Engineer: The starting design is a 63-residue helical minibinder against the probable septum site-determining protein MinC from Synergistales.

Target: MIQLKGNGGRLRCVIPDQIPDGELSQEVRRLAEEGEHILRGSELVVDFESRRVTLDLMCLIMRELVIPLELKVVAWKSIHRESLELLKSAGLPVEEVPARPRWEGLLPALRVRRSLRSGQRVEHRGDVIVEGNVNDGAEVVAEGHVVVLGRLQGLVHAGSGGDEEATVCARAFEAPQVRIGFKVGSMGREDPWWGKAVTVAVEDGAVVVSQWPSA

Starting binder: MSEEERKLRELREVLALMEQLLDKGYIPLVAAILRSLSKVVEEESREMFEEFERRFRERERRR

How does it sit?

Analyst: It covers a mostly hydrophobic patch. From the binder's first helix, Leu17 packs on target Cys59 and Arg63, Gln20 on Ile67, and Leu21 on Met62 and Ile67. The binder's loop residue Tyr26 lies against Met62 and Leu92. In its second helix, Pro28 rests on target Ala90 and Gly91, Leu29 packs on Ala90 and makes a backbone hydrogen bond with it, and Ile33 meets Leu55 and Cys59. All structures and binding outcomes here are computer predictions, not measurements.

Engineer: True or false: L21M+Y26L+L29I strengthens binding to the target.

Analyst: False; predicted binding gets far weaker, and the variant has no reliable pose. Three of the binder's contact residues change together, including the ring against target Met62 and Leu92 and the leucine on Ala90, so the blame can't be assigned.

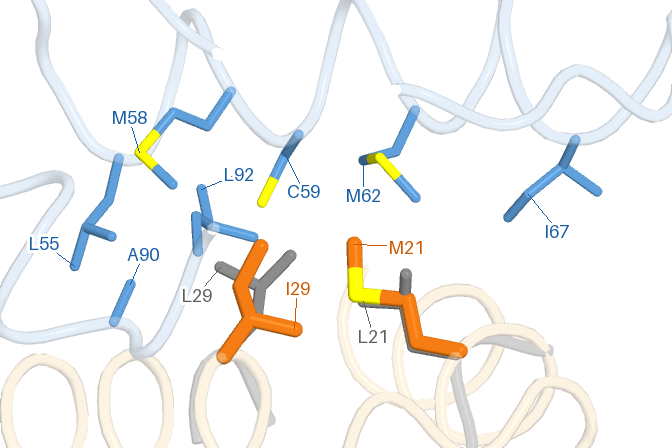
L29I and L21M near target Met62, Ile67 and Ala90, with old side chains gray, new ones orange and target residues blue. Only one of the repeated predictions is pictured each time, with dashes for its possible hydrogen bonds; the text counts only contacts that most of the models share.

Engineer: Claim: K24E+Y26P+I33T binds better than the incumbent, our best design so far. Agree or disagree?

Analyst: Disagree; it is predicted to bind far worse, with no convincing placement. Binder Lys24 only grazes target Glu70, but a glutamate there could repel it. Proline removes the Tyr26 ring and constrains the loop, while threonine brings a hydroxyl toward target Leu55 and Cys59. Any of these could hurt.

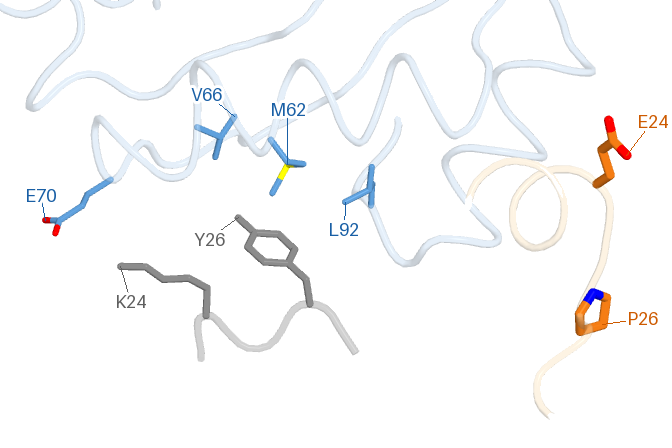
Y26P and K24E overlaid on the earlier pose, with target Met62, Val66, Glu70 and Leu92.

Engineer: Any binding benefit from E19D+L21M+K24A?

Analyst: Yes, a predicted benefit, and this becomes the incumbent. Binder Met21 keeps the leucine's contacts with target Met62 and Ile67. Ala24 brushes Ile67 instead of Glu70, and position 19 makes no lasting contact either way. Binder Leu17 also gains Met62, while Ile33 loses Leu55. A flexible methionine may fit the patch better, but no mutation is isolated.

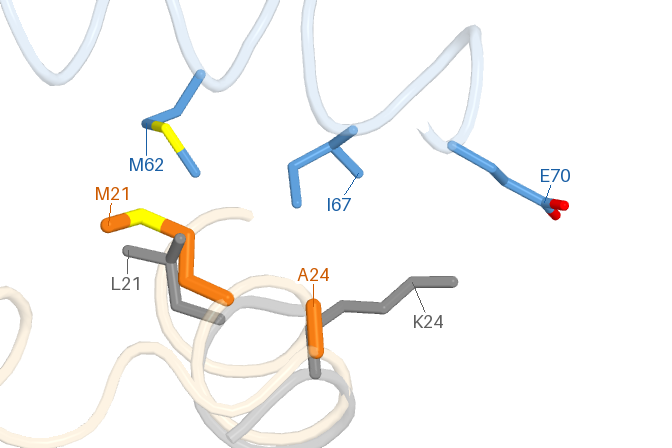
L21M and K24A beside target Met62, Ile67 and Glu70.

Engineer: Would Q20V+P28N+I33M make the binder better?

Analyst: Probably not; it looks far worse, and the prediction finds no dependable pose. Valine shortens the side chain reaching target Ile67, asparagine replaces the rigid ring on Ala90 and Gly91, and methionine alters the contact with Cys59. Their effects can't be separated here.

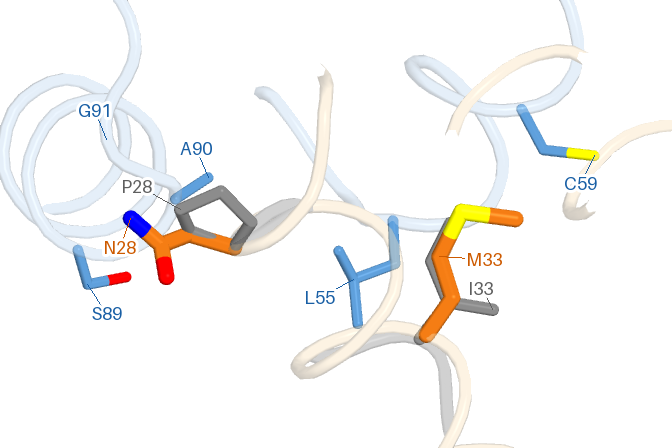
P28N and I33M with target Leu55, Cys59, Ala90 and Gly91.

Engineer: Would I33M alone strengthen how the binder grips the target?

Analyst: No, it weakens the predicted grip. Binder Met33 still packs on target Cys59, but Leu17 loses both Cys59 and Met62. The new side chain may disturb how the two helices sit together on the target.

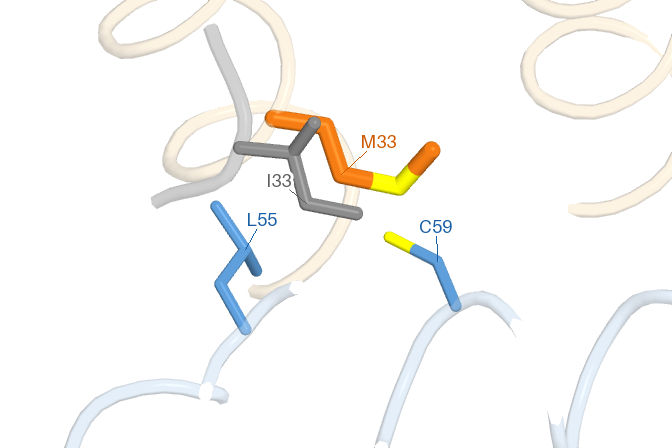
I33M next to target Leu55 and Cys59.

Engineer: True or false: V14L strengthens binding.

Analyst: True, predicted binding improves, and Leu14 is carried forward. In the binder's first helix, Val14 has no steady target contact, whereas the longer leucine just reaches Cys59. So light a touch may not explain the gain; leucine also suits a helix better than valine.

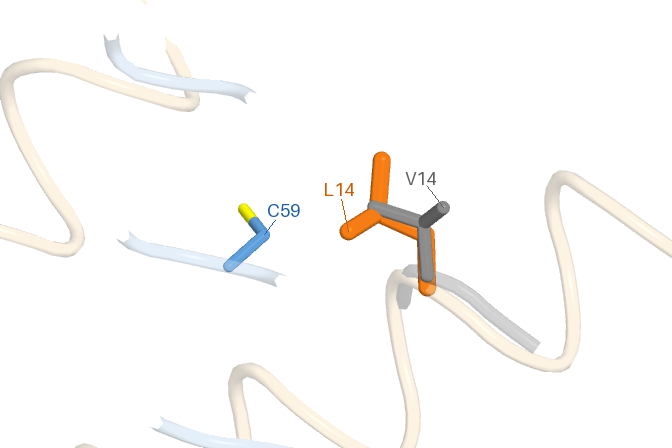
V14L with target Cys59.

Engineer: Claim: M21F+Y26H+A32L is a better binder than the incumbent. Agree or disagree?

Analyst: Disagree; modelled binding is far worse, and no trustworthy pose emerges. Phenylalanine puts a rigid ring where binder Met21 fits against target Met62 and Ile67. Histidine is smaller and more polar than Tyr26, which by now also touches Val66, and leucine adds bulk near Leu55. Crowding and lost hydrophobic contact are both plausible.

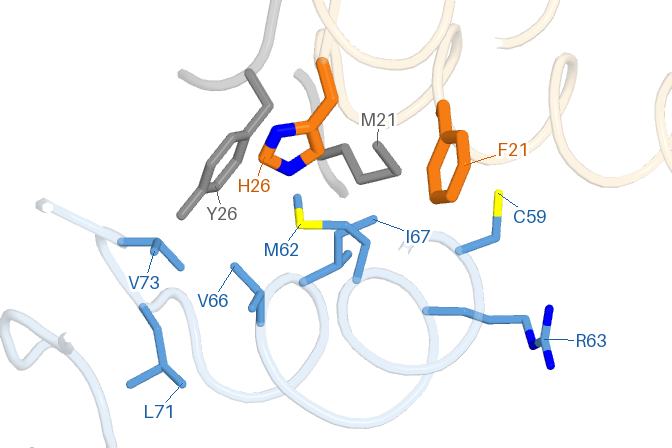
Y26H and M21F among target Cys59, Met62, Val66 and Ile67.

Engineer: Any binding benefit from A32V?

Analyst: None. It's a large predicted liability. Binder Ala32, in the second helix, only skims target Leu55, while valine packs on Leu55, Ser89 and Ala90. Elsewhere, binder Met21 gains Cys59 but loses Ile67, Leu17 loses Met62, and Leu29 loses Met58. The local gain seems to shift the rest of the interface in this design.

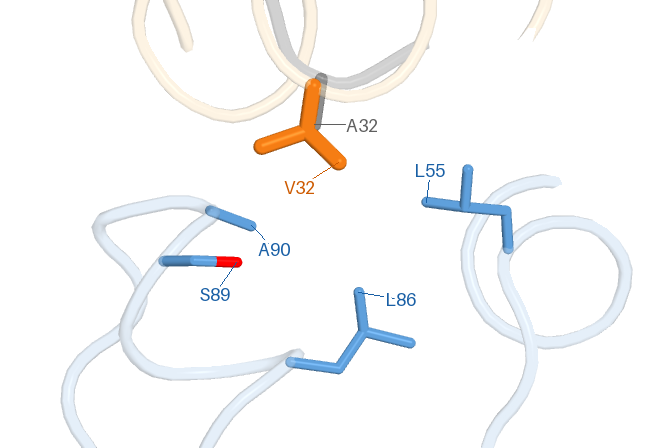
A32V with target Leu55, Leu86, Ser89 and Ala90.

Engineer: Would L22M make the binder better?

Analyst: Probably not; predicted binding looks unchanged. Position 22 in the binder's first helix stays clear of the target with either side chain. The incumbent keeps its leucine.

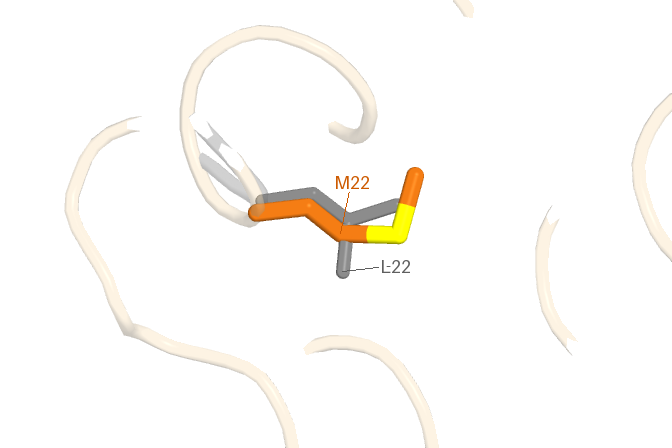
L22M, with no target residue close enough to draw.

Engineer: Would L14A+P28A+L29E strengthen the grip?

Analyst: No, the predicted grip is far weaker, with no credible pose. The alanines remove the binder's touch on target Cys59 and its ring on Ala90 and Gly91. Glutamate puts a charge where binder Leu29 packs on Met58, Met62 and Ala90. Burying that charge is a likely cost, though it isn't tested alone.

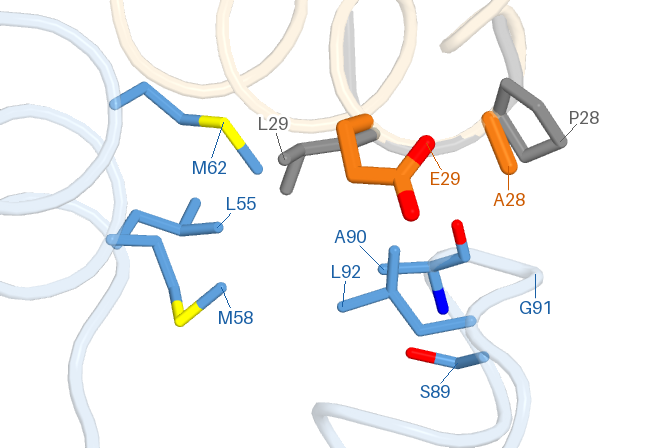
L29E and P28A overlaid on the earlier pose, with target Met58, Met62, Ala90 and Gly91.

Engineer: True or false: I27F+A32V+E43P strengthens binding.

Analyst: True, predicted binding improves, and all three join the incumbent. Binder Val32 packs on target Leu55 and Ala90. As with A32V alone, Met21 gains Cys59, Leu17 loses Met62 and Leu29 loses Met58, but this time Met21 holds on to Ile67. Positions 27 and 43, in the binder's second and third helices, have no steady target contact before or after. One or both may adjust the fold to accommodate the valine, though the contacts don't show how.

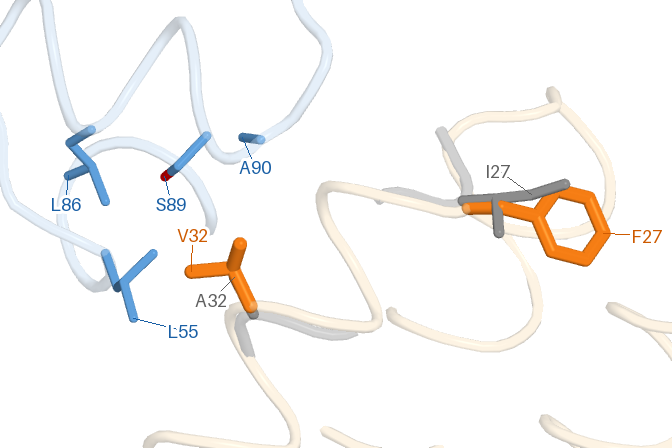
A32V and I27F, with target Leu55, Leu86, Ser89 and Ala90.

Engineer: Claim: M21H+Y26S+I33V binds better than the incumbent. Agree or disagree?

Analyst: Disagree; it is expected to bind far worse, and its placement becomes uncertain. Histidine brings polarity where binder Met21 spans target Cys59, Met62 and Ile67. Serine can't cover Met62 and Leu92 as Tyr26 does, and valine trims an already marginal contact at 33. Together they probably remove too much hydrophobic surface.

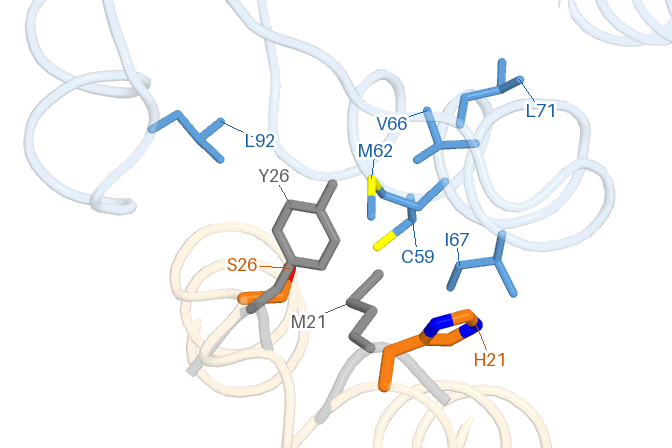
M21H and Y26S overlaid on the earlier pose, with target Cys59, Met62, Ile67 and Leu92.

Engineer: Any binding benefit from P28M+I33F+S36K?

Analyst: No predicted benefit, no harm, so the incumbent stays. Binder Met28 keeps the proline's contacts with target Ala90 and Gly91. Phe33 packs on Leu55, Met58 and Cys59, where isoleucine makes only glancing contact. Lys36 packs on Leu55, which serine merely brushes, and forms a salt bridge with target Asp56. However, binder Leu17 and Met21 both lose Cys59, which may cancel the gains.

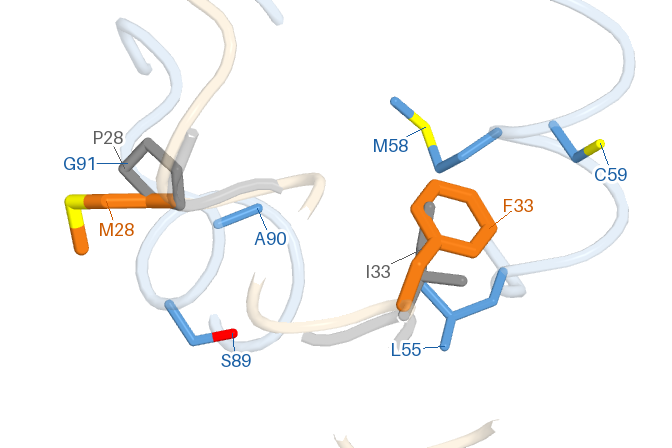
P28M and I33F with target Leu55, Met58, Cys59, Ala90 and Gly91.

Engineer: Would M21I make the binder better?

Analyst: Probably not; predicted binding looks worse. Binder Ile21 keeps target Met62 and Ile67 but loses Cys59. Isoleucine is shorter and branches near the backbone, so it seems unable to span all three as methionine does.

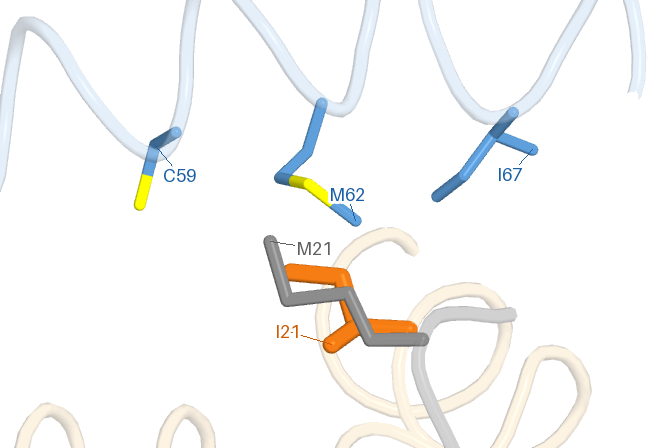
M21I against target Cys59, Met62 and Ile67.

Engineer: Would L17F+Y26S+I33V strengthen the grip?

Analyst: No, it greatly weakens the modelled grip and leaves no reliable pose. Phenylalanine might crowd target Cys59 and Arg63, where binder Leu17 sits. But Y26S and I33V also appear together in an earlier step with the same result, so that pair could be enough.

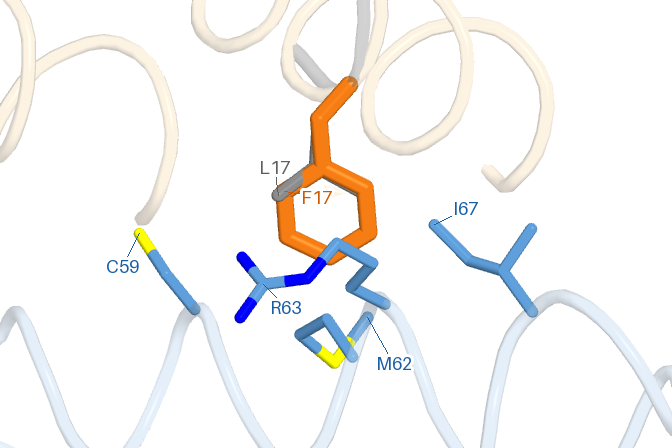
L17F overlaid on the earlier pose, with target Cys59, Met62, Arg63 and Ile67.

Engineer: True or false: D19E+L22M+E44S strengthens binding.

Analyst: False; predicted binding is essentially unchanged. Binder positions 19 and 22 in the first helix and 44 in the third make no lasting target contact, before or after. The incumbent stands.

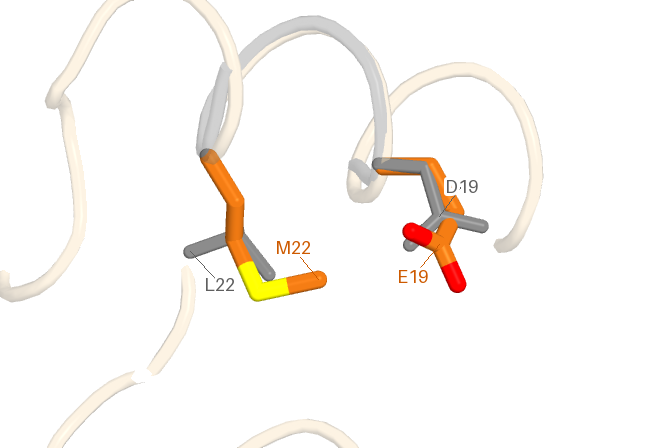
D19E and L22M, with no target residue near enough to show.

Engineer: Which design comes out best overall?

Analyst: The one carrying V14L+E19D+L21M+K24A+I27F+A32V+E43P. It is predicted to bind far better than the start, with a confidently modelled interface.

Final binder: MSEEERKLRELRELLALMDQMLDAGYFPLVAVILRSLSKVVEPESREMFEEFERRFRERERRR

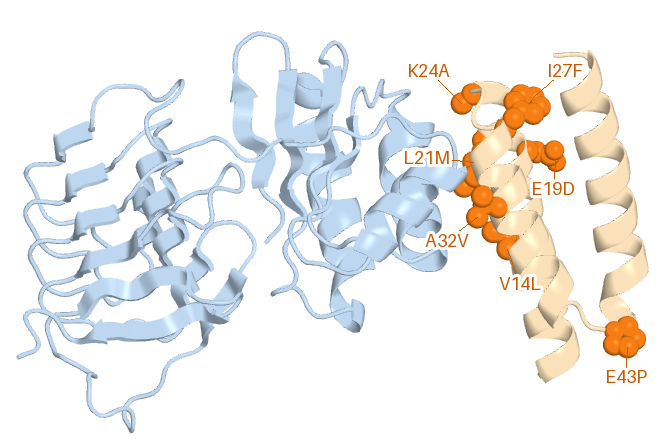
The whole final complex, with the target pale blue, the binder pale orange and side chains that differ from the start as orange spheres.

Engineer: What does this target want from a binder?

Analyst: The predictions favor well-fitted hydrophobic cover of target Leu55, Cys59, Met62, Ile67, Ala90 and Leu92. On the binder's first helix, that means Leu17 on Cys59 and Arg63, Gln20 on Ile67, a long, flexible Met21 across Cys59, Met62 and Ile67, and Leu14 at the edge. In the loop, they favor keeping Tyr26: every variant replacing it loses its pose, though always with other mutations present.

On the second helix, they favor a nonpolar residue at 28, with methionine tolerated in one combination as well as proline, and Leu29 packing on Met62 and Ala90 while its backbone bonds to Ala90. Val32 is favored only alongside I27F+E43P, so positions away from the target can matter.

The predictions argue against isoleucine at 21, methionine at 33 and, less certainly, polar or charged replacements at 21, 26, 28 and 29. They also give no reason to add contacts on the second helix at the expense of those on the first.